A proline at the start of a helix presents its small, nonpolar ring to the antibody in this design. It belongs to the target, a two-component system response regulator from Alphaproteobacteria, or possibly just one domain of it. Every structure and outcome here comes from a prediction model, so real binding may differ.

The target sequence: MKKNLKVLVTDQNKERAEIVCAALQDIGCEVRHIMEEGPAFMARVVSHNPDVVIIDADSPDRDTLEQVQDVNTIYPCPIVMFTDDARPQKIAEAIDAGVSAYVSDTLTQERVQNVMDVAIARFSSYSKLKAELNAAQNALEERKLTDRAKGILMSRKGMSEPDAHKALRKLAMDRQMKVTDLAQEIIKAAELLG

The starting antibody Fv: VH: QVQLQQSGAELVRPGTSVKMSCKAAGYDFTDEHMGWIKQRPGHGLEWIGDIYASTGITNYNEKFKVKATLTADTSSVTAYMQLSSLTSEDSAIYYCTRRVFKWYDYWGQGTLVTVSA VL: DIVMTQSPSSLAMSVGQKVTLSCKSSQSLAYGNGKLNVLAWYQQKPGQSPKMLVYFASRRDSGVPDRFIGSGSGTDFTLTISSVQAEDLADYFCQQNYTSPTTFGAGTKLELK

Computed backbone of the complex, before any changes:
Amino acid sequence: MKKNLKVLVTDQNKERAEIVCAALQDIGCEVRHIMEEGPAFMARVVSHNPDVVIIDADSPDRDTLEQVQDVNTIYPCPIVMFTDDARPQKIAEAIDAGVSAYVSDTLTQERVQNVMDVAIARFSSYSKLKAELNAAQNALEERKLTDRAKGILMSRKGMSEPDAHKALRKLAMDRQMKVTDLAQEIIKAAELLG
Amino acid sequence: QVQLQQSGAELVRPGTSVKMSCKAAGYDFTDEHMGWIKQRPGHGLEWIGDIYASTGITNYNEKFKVKATLTADTSSVTAYMQLSSLTSEDSAIYYCTRRVFKWYDYWGQGTLVTVSA
Amino acid sequence: DIVMTQSPSSLAMSVGQKVTLSCKSSQSLAYGNGKLNVLAWYQQKPGQSPKMLVYFASRRDSGVPDRFIGSGSGTDFTLTISSVQAEDLADYFCQQNYTSPTTFGAGTKLELK
């Protein structure tokens, strides 16, 4: 259990917000309730520097989902959505937007900690998968560039694939360049010629 | 209902200083930055700087760092800009505007400064 | 500093026409793997102060009519007015705040034919 979590709660309904905030305070969270929307909402998120963002709404509409996407892009953190809307399509839309936990049940004080723990764990898992995907995409793009450059060497210089591979690496080393940067130069030169 | 009420037009001589005000209402002045923006025909809109009212911390466009001084008084809910060593190049309309995140969502009516020999 | 270039410098139109205003930046304004672009559009009617229309390139500010459509990414951005109204007569400015100093385009003046 992480002590002194900073939680930012956005909710236009003050009575509902009091219930959520009280439950969070009871488990030791530092809680801020805001009613700002749009650019002002993002200003609050950045300035407050929360560990978790809670979005509490009757139903997630387009503007609410855009706010989730904006937080996930600008200030990535666990996002919990409390809502009365339990339709499967709405749940799927919220998860696709970046929500870590979607809660359509009445929140009890005894379950608040579990909801927070699940949201944090889901966000951590998502962040790891996103980082792995980005790394794999970068490695694939690098491989595409080097393969294309090797193909040019093979077709224009009559090299075997192993010889083209070695030549590409040696030339990059001799010119003190990354192999992918050299590959891009070879591709550009070939395109200009023809 | 956010309101930014700026002080009136100024007619001033070269080499002098002028201080203008921007009184804020309808929001928590201490929660947002106040920006200042210069408008002249032919030069468009130029950002001068921002001030965070609660701390007094400023961020200036290097072009205006010597020219402009931004201050804020939370007790009167008023931001100020002083322009020093005025020249004809400083003749312009100057806006205060509330910065939320990276955007200027509410603007004062502008203060016209005319620098005349 | 990022230079913001708007075109055209002025444009005359009739009520009901579709109008597209261009804004180009000297550097990419893309943030968060290209999902958000740190660009805003402002409207300034004659004799008035600017009013924000669009932020993050495509998000309309509260109260802005649906006919104002921001789009684009990277270095190329547009503001489209799908069916121009008489009250849309104004100067339109784009603004970047991807890097300090924040900078504005020179504006596009929209006139009524």
């Amino acid at each position: 259990m992480k002590k002194n979590l900073k939680v930012l709660v956005t909710d236009q309904n003050k009575e509902r917000a009091e219930i959520v905030c009280a439950a969070l305070q009871d488990i030791g969270c530092e809680v801020r309730h805001i009613m700002e929307e749009g650019p002002a909402f993002m200003a609050r998120v950045v300035s407050h520097n929360p560990d978790v963002v809670i979005i509490d709404a009757d139903s997630p509409d387009r503007d609410t989902l855009e706010q989730v996407q904006d937080v996930n892009t600008i200030y990535p953190c666990p996002i919990v959505m409390f809502t009365d809307d339990a339709r499967p399509q709405k749940i799927a839309e919220a998860i696709d937007a970046g929500v870590s936990a979607y809660v359509s049940d009445t929140l009890t004080q005894e379950r608040v900690q579990n909801v927070m723990d699940v949201a944090i764990a889901r966000f951590s898992s998502y962040s790891k998968l996103k980082a792995e995907l980005n790394a794999a995409q970068n490695a694939l793009e690098e491989r595409k560039l080097t393969d294309r450059a090797k193909g040019i060497l093979m077709s224009r210089k009559g090299m075997s694939e192993p010889d083209a591979h070695k030549a590409l690496r040696k030339l990059a080393m001799d010119r003190q360049m990354k192999v992918t940067d050299l590959a891009q130069e070879i591709i550009k030169a070939a395109e200009l010629l023809g | 209902q956010v309101q930014l009420q700026q002080s009136g037009a100024e007619l001033v001589r070269p080499g002098t200083s002028v201080k203008m005000s921007c009184k804020a209402a309808g929001y928590d002045f201490t929660d947002e930055h106040m920006g200042w923006i210069k408008q002249r025909p032919g030069h468009g809109l130029e950002w001068i700087g921002d001030i965070y009212a609660s701390t007094g911390i400023t961020n200036y466009n290097e072009k205006f760092k010597v020219k402009a001084t931004l201050t804020a008084d939370t007790s009167s809910v008023t931001a100020y800009m002083q322009l020093s060593s005025l020249t004809s190049e400083d003749s312009a309309i100057y806006y205060c505007t509330r910065r939320v995140f990276k955007w200027y969502d509410y603007w004062g009516q502008g203060t016209l400064v005319t620098v005349s020999a | 500093d990022i230079v913001m270039t708007q075109s055209p410098s002025s444009l005359a139109m009739s009520v009901g026409q579709k109008v597209t205003l261009s804004c180009k930046s000297s550097q990419s304004l893309a943030y968060g793997n290209g999902k958000l672009n740190v660009l805003a559009w402002y409207q300034q009617k004659p004799g008035q102060s600017p009013k924000m229309l669009v932020y993050f390139a495509s998000r309309r500010d509260s109260g802005v009519p649906d006919r104002f459509i921001g789009s684009g990414s990277g270095t190329d951005f547009t503001l489209t007015i799908s069916s121009v109204q008489a009250e849309d007569l104004a100067d339109y400015f784009c603004q970047q705040n991807y890097t300090s100093p924040t900078t504005f385009g020179a504006g596009t003046k929209l006139e009524l034919k």

Numbering runs sequentially along each chain. The proline is target Pro39, met by heavy-chain Val100 and Trp103 and light-chain Tyr55. Target Ile74 adds more nonpolar surface, Arg44 offers a positive charge, and Glu66 and Asp70 offer negative ones. Each step is compared with the reference, the best design so far.

## Step 1: Two phenylalanines

What happens when heavy-chain Phe101 goes to Ile and light-chain Phe56 to Tyr? The modelled interaction gets much weaker. In the reference, Phe101 in CDR-H3 rests against target Met42 and Ile74, and Phe56 in CDR-L2 against Asp70 and Ile74. The variant cannot be placed reliably, so its contacts are unknown and neither substitution can be singled out.

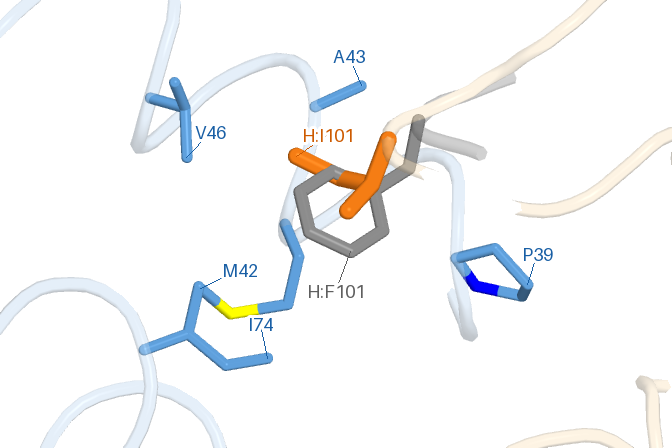
Heavy-chain Phe101 to Ile near target Met42 and Ile74, with the old side chain gray, the new one orange and target residues blue. In every panel, a dashed line is a polar contact in that particular model; some don't hold up in repeat predictions, and the text doesn't count them.

## Step 2: A shorter acid

How does the design respond to heavy-chain Glu32 to Asp with light-chain Asn33 to Ala? Its modelled interaction becomes much stronger, and this is the new reference.

Asp32 in CDR-H1 keeps the salt bridge to target Arg44, while neighbouring heavy-chain Asp31 gains one to target Arg32. Light-chain Met52 also reaches target Pro39. Asn33 in CDR-L1 only grazed target Lys130 and Asn134, and alanine makes no lasting contact. The shorter acid may seat its loop better against the arginines, though the two substitutions arrive together.

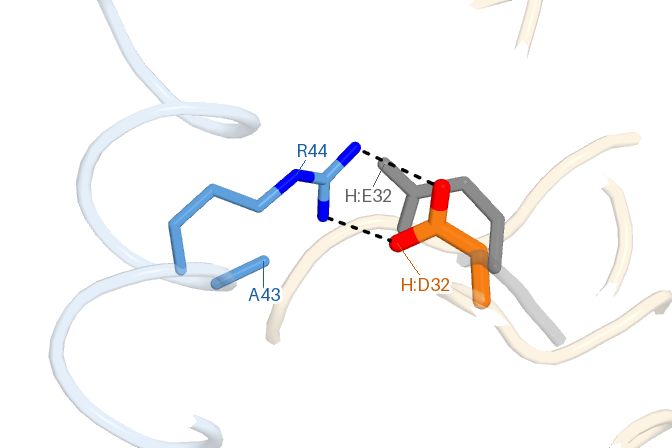
Heavy-chain Glu32 to Asp beside target Ala43 and Arg44.

## Step 3: Neighbours in CDR-H3

Can the loop take heavy-chain Val100 to Thr and Phe101 to Trp? The predicted interaction weakens sharply, with no dependable pose. Val100 had covered target Pro39 and Ala40, and Phe101 had lain against Met42, Ala43, Val46 and Ile74. A hydroxyl may be unwelcome on this greasy surface, or the larger ring may not fit.

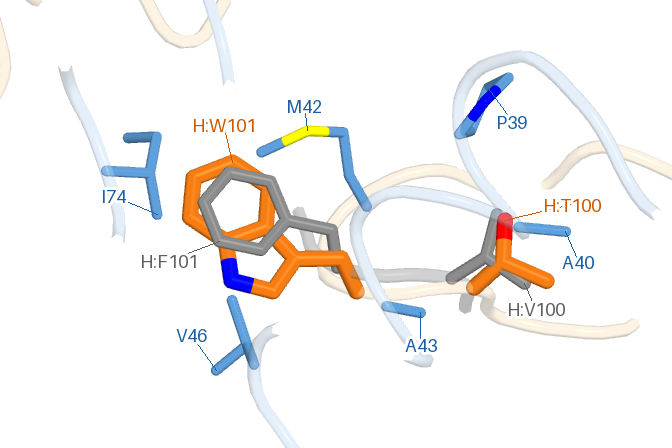
Heavy-chain Val100 to Thr and Phe101 to Trp around target Pro39, Ala40, Met42 and Ile74.

## Step 4: A ring for an acid

What about heavy-chain Asp32 to Tyr, paired with light-chain Gly32 to Ser? The result is a far weaker modelled interaction.

Tyr32 hydrogen-bonds to target Glu36 and leans on Ala43 and Arg44, but gives up the salt bridge. Heavy-chain Asp28 picks up bridges to both target arginines, while light-chain Met52 leaves Pro39. Position 32 in CDR-L1 just brushes target Thr73 either way. The new contacts apparently cannot replace a well-placed acid.

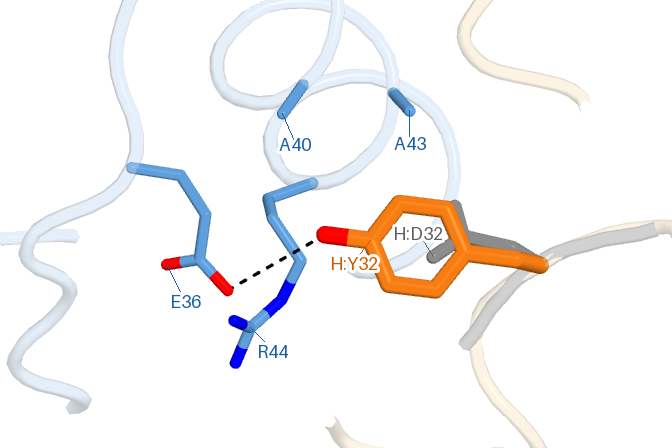
Heavy-chain Asp32 to Tyr near target Glu36, Ala43 and Arg44, with the old binder laid onto the new pose.

## Step 5: Two light-chain loops

Is there room for light-chain Leu36 to Tyr and Arg59 to Lys? The computed interaction falls off steeply, and the pose becomes uncertain. Leu36 in CDR-L1 had nestled against target Asp70, Thr73 and Ile74, while Arg59 in CDR-L2 lay along Glu66 and formed a salt bridge with Asp70. Lysine keeps the charge, so crowding by tyrosine is a plausible but unproven cause.

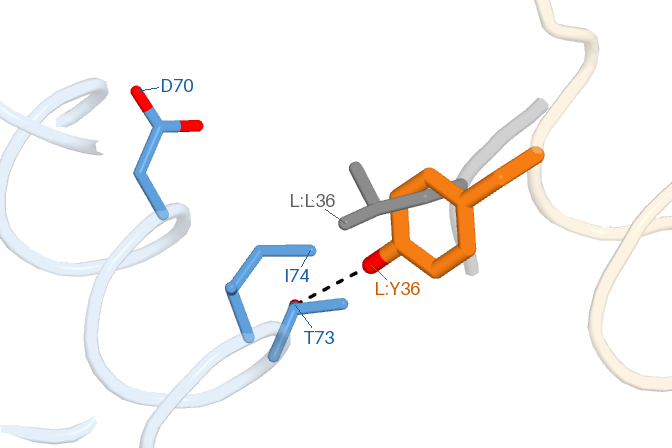
Light-chain Leu36 to Tyr beside target Asp70, Thr73 and Ile74.

## Step 6: Tryptophan in CDR-H1

What follows from heavy-chain Asp31 to Trp with light-chain Arg59 to Lys? The modelled interaction is much weaker. Trp31 lies against target Arg32, Ile34 and Arg44, but cannot make aspartate's salt bridges to the two arginines. Lys59 pairs with both target Glu66 and Asp70, which makes the missing heavy-chain acid the likelier problem.

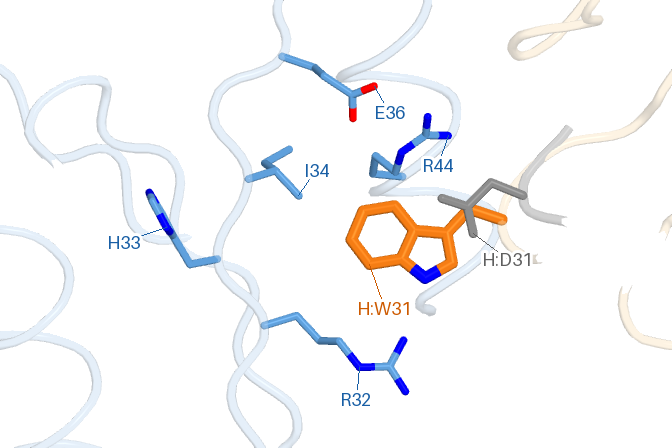
Heavy-chain Asp31 to Trp among target Arg32, Ile34 and Arg44.

## Step 7: Two hydroxyls

How do heavy-chain Phe101 to Ser and light-chain Arg59 to Tyr fare? They weaken the predicted interaction greatly and leave no trustworthy pose. Serine is small and polar, so it probably cannot cover the target patch from Met42 to Ile74 as phenylalanine does. Tyrosine also lacks the charge that paired Arg59 with target Asp70, and either loss could contribute.

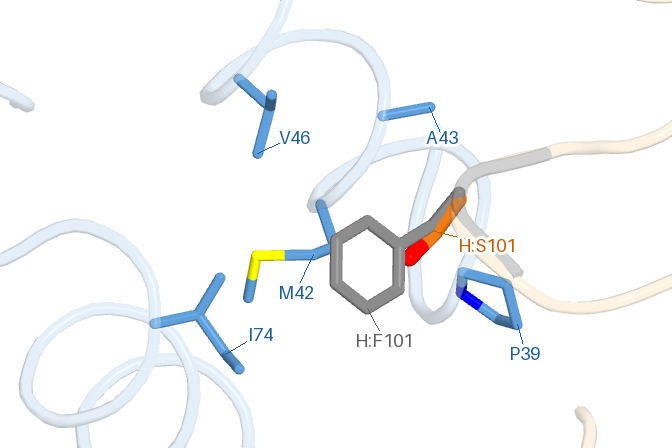
Heavy-chain Phe101 to Ser near target Met42, Val46 and Ile74, with the variant laid onto the earlier design's pose.

## Step 8: An amide and a longer acid

Do changes as modest as heavy-chain Asp31 to Asn and Asp32 to Glu matter? Yes, the modelled interaction gets weaker.

Glu32 still pairs with target Arg44, but neutral Asn31 trades two salt bridges for a backbone hydrogen bond to that arginine. Light-chain Met52 and Phe56 also lose touch with target Pro39 and Asp70, respectively. Charge at 31, length at 32 or both may be responsible.

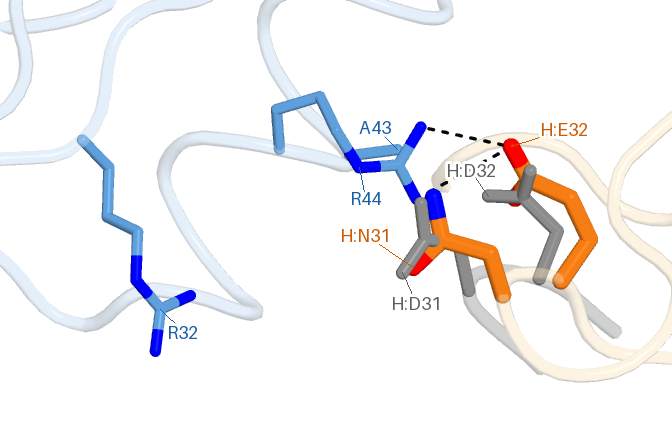
Heavy-chain Asp31 to Asn and Asp32 to Glu facing target Arg32 and Arg44.

## Step 9: Leucines at the proline

What if heavy-chain Val100 goes to Leu and light-chain Tyr55 to Leu? The predicted interaction is far weaker, and no convincing pose emerges. Val100 had met target Pro39 and Ala40, and the framework residue Tyr55 had met Gly38 and Pro39. Both replacements are hydrophobic, which suggests that shape matters here too. A flat aromatic ring can stack on proline in a way leucine cannot.

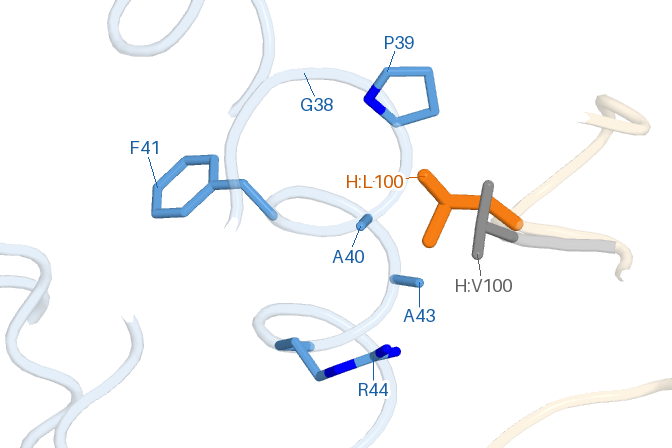
Heavy-chain Val100 to Leu near target Pro39 and Ala40, with the variant laid onto the earlier design's pose.

## Step 10: The CDR-L2 arginines

What is the effect of light-chain Arg59 to His and Arg60 to Gln? The modelled interaction is essentially unchanged, so the reference stays. His59 hydrogen-bonds to target Glu66 and Asp70 in place of the salt bridge. Gln60 makes no stable contact, removing a positive charge near target Arg62. Either both changes are mild or they offset each other.

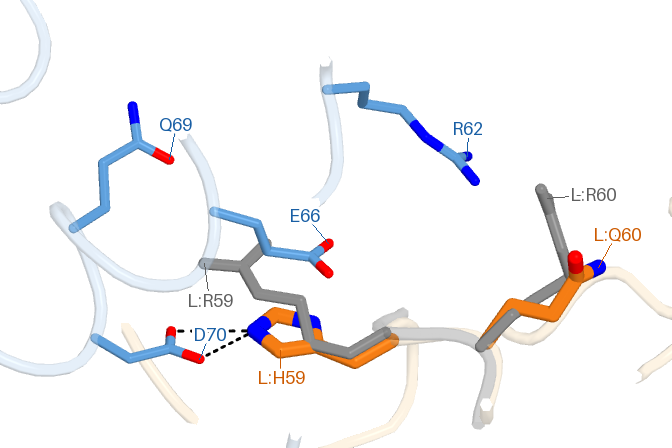
Light-chain Arg59 to His and Arg60 to Gln near target Arg62, Glu66 and Asp70.

## Step 11: A phenylalanine on each chain

Where do heavy-chain Trp103 to Phe and light-chain Asp61 to Phe lead? To a stronger modelled interaction, and both are carried into the new reference.

Phe103 in CDR-H3 stays against target Pro39, as tryptophan did. In CDR-L2, Asp61 scarcely reached that proline, whereas Phe61 packs against it. A nonpolar ring suits proline better than a carboxylate does, so this added contact is a reasonable explanation, although neither substitution is tested alone.

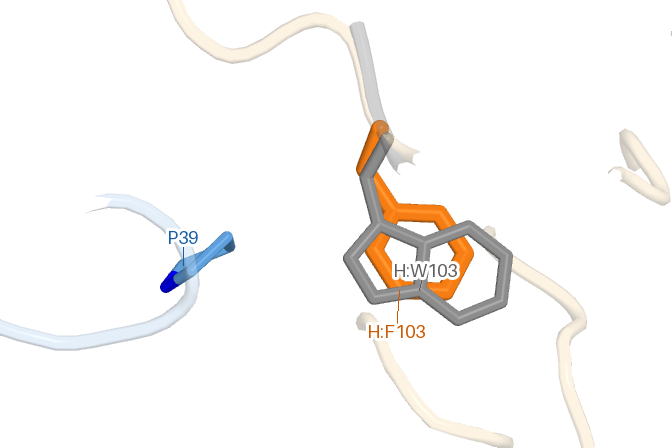
Heavy-chain Trp103 to Phe beside target Pro39.

## Step 12: Glutamate and asparagine

Does heavy-chain Asp31 to Glu with light-chain Ala33 to Asn shift anything? The computed interaction holds about level, and neither is kept. Glu31 preserves the salt bridges to target Arg32 and Arg44, though it comes near the like charge of Glu36. Light-chain position 33 has no lasting contact in either form, hinting that the gain in step 2 owed more to heavy-chain Asp32.

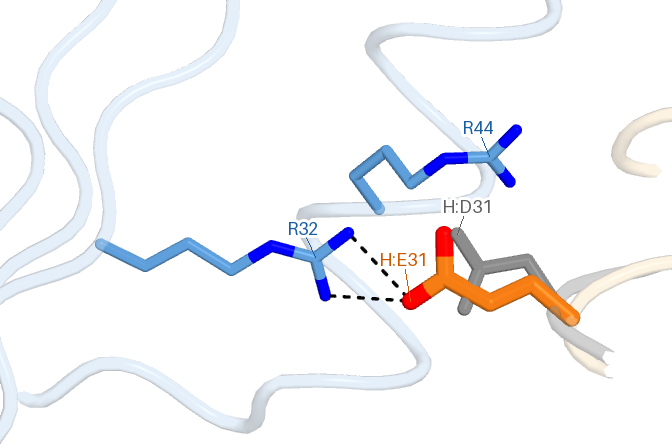
Heavy-chain Asp31 to Glu facing target Arg32 and Arg44.

## Step 13: Trading rings and charges

How about light-chain Phe56 to Arg and Arg60 to Trp? The modelled interaction weakens.

Arg56 forms a salt bridge with target Asp70, hydrogen-bonds to Thr73 and touches Met42, while Trp60 rests on target Arg62. But position 56 no longer covers target Ile74, light-chain Leu36 loses it too, and light-chain Met52 slips off Pro39. That nonpolar packing may be worth more than the added contacts.

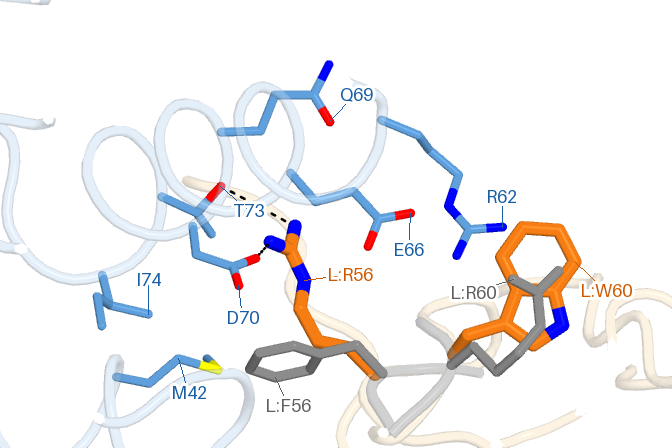
Light-chain Phe56 to Arg and Arg60 to Trp near target Arg62, Asp70, Thr73 and Ile74.

## Step 14: Glutamate and glycine

What comes of heavy-chain Asp31 to Glu alongside light-chain Ser100 to Gly? The predicted interaction barely moves, and the reference stands. Glu31 again bridges both target arginines, suggesting that charge matters more than length here. Position 100 in CDR-L3 has no regular contact with the target before or after.

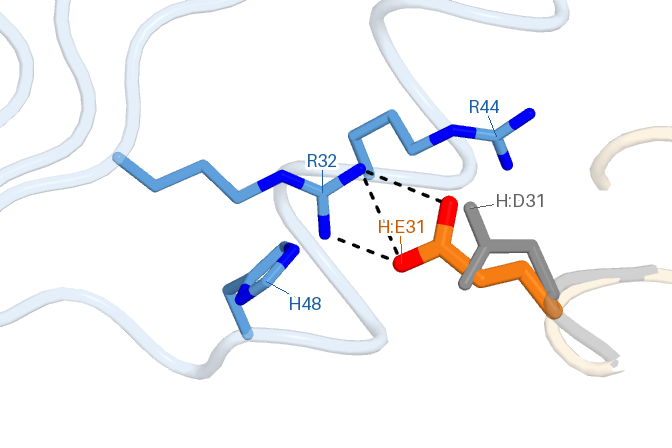
Heavy-chain Asp31 to Glu with target Arg32, Arg44 and His48.

## Step 15: Isoleucine in CDR-H3

What do heavy-chain Phe101 to Ile and light-chain Ala33 to Glu do together? They leave the modelled interaction about the same and are not carried forward.

Phe101 touches target Val46 and Ile74 in this reference, while Ile101 settles on Met42, Ala43 and Val46. Glu33 only skims target Lys130. Isoleucine can evidently serve at 101, so the large drop in step 1 may reflect light-chain Tyr56 or the different background.

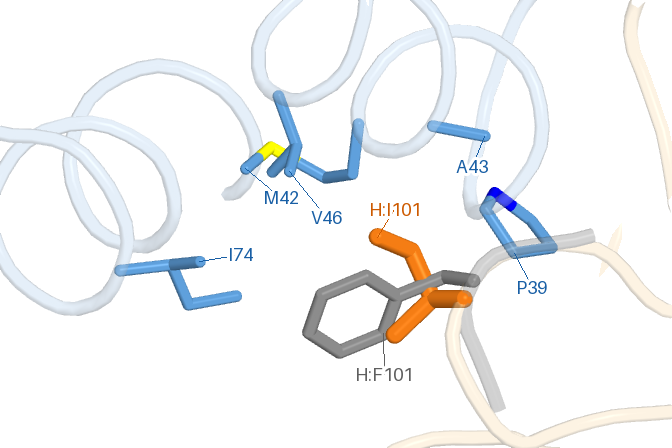
Heavy-chain Phe101 to Ile among target Met42, Ala43, Val46 and Ile74.

## Step 16: Replacing two aromatics

How does the design take heavy-chain Phe103 to Met and light-chain Tyr31 to Asp? There is no clear change in the modelled interaction, so the reference remains. Met103 still packs against target Pro39, suggesting that a flexible nonpolar side chain will do. Asp31 in CDR-L1 gives up tyrosine's contact with target Ile74 at little apparent cost.

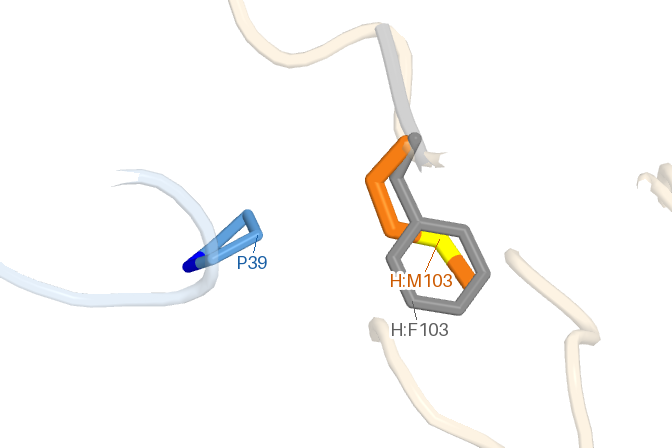
Heavy-chain Phe103 to Met beside target Pro39.

## What this target wants

The best design comes from step 11: VH: QVQLQQSGAELVRPGTSVKMSCKAAGYDFTDDHMGWIKQRPGHGLEWIGDIYASTGITNYNEKFKVKATLTADTSSVTAYMQLSSLTSEDSAIYYCTRRVFKFYDYWGQGTLVTVSA VL: DIVMTQSPSSLAMSVGQKVTLSCKSSQSLAYGAGKLNVLAWYQQKPGQSPKMLVYFASRRFSGVPDRFIGSGSGTDFTLTISSVQAEDLADYFCQQNYTSPTTFGAGTKLELK

It carries heavy-chain Glu32 to Asp and Trp103 to Phe, plus light-chain Asn33 to Ala and Asp61 to Phe. Its modelled interaction is much stronger than the starting design's, and its interface is predicted with confidence.

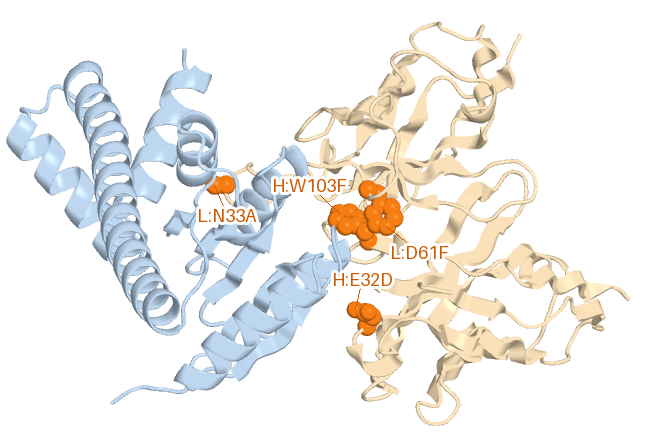
The final complex, with the target pale blue, the binder pale orange and the side chains that differ from the start as orange spheres.

The predictions favor nonpolar cover around target Pro39, from heavy-chain Val100 and Phe103 and light-chain Met52, Tyr55 and Phe61. Methionine also serves at heavy-chain 103. For the patch around target Val46 and Ile74, they favor a medium-sized hydrophobic residue at heavy-chain 101, phenylalanine or isoleucine, supported by light-chain Leu36 and Phe56.

Target Arg32 and Arg44 are best met by two heavy-chain acids: aspartate or glutamate at 31, and preferably aspartate at 32. Target Glu66 and Asp70 suit a hydrogen-bond donor such as arginine or histidine at light-chain 59. Light-chain positions 31, 33 and 100 appear more forgiving.

Since every substitution comes in a pair, the warnings are inferences. The predictions argue against neutralizing the CDR-H1 acids, replacing heavy-chain Val100 or light-chain Tyr55, putting serine or tryptophan at heavy-chain 101, enlarging light-chain Leu36, or trading the ring of light-chain Phe56 for a charge.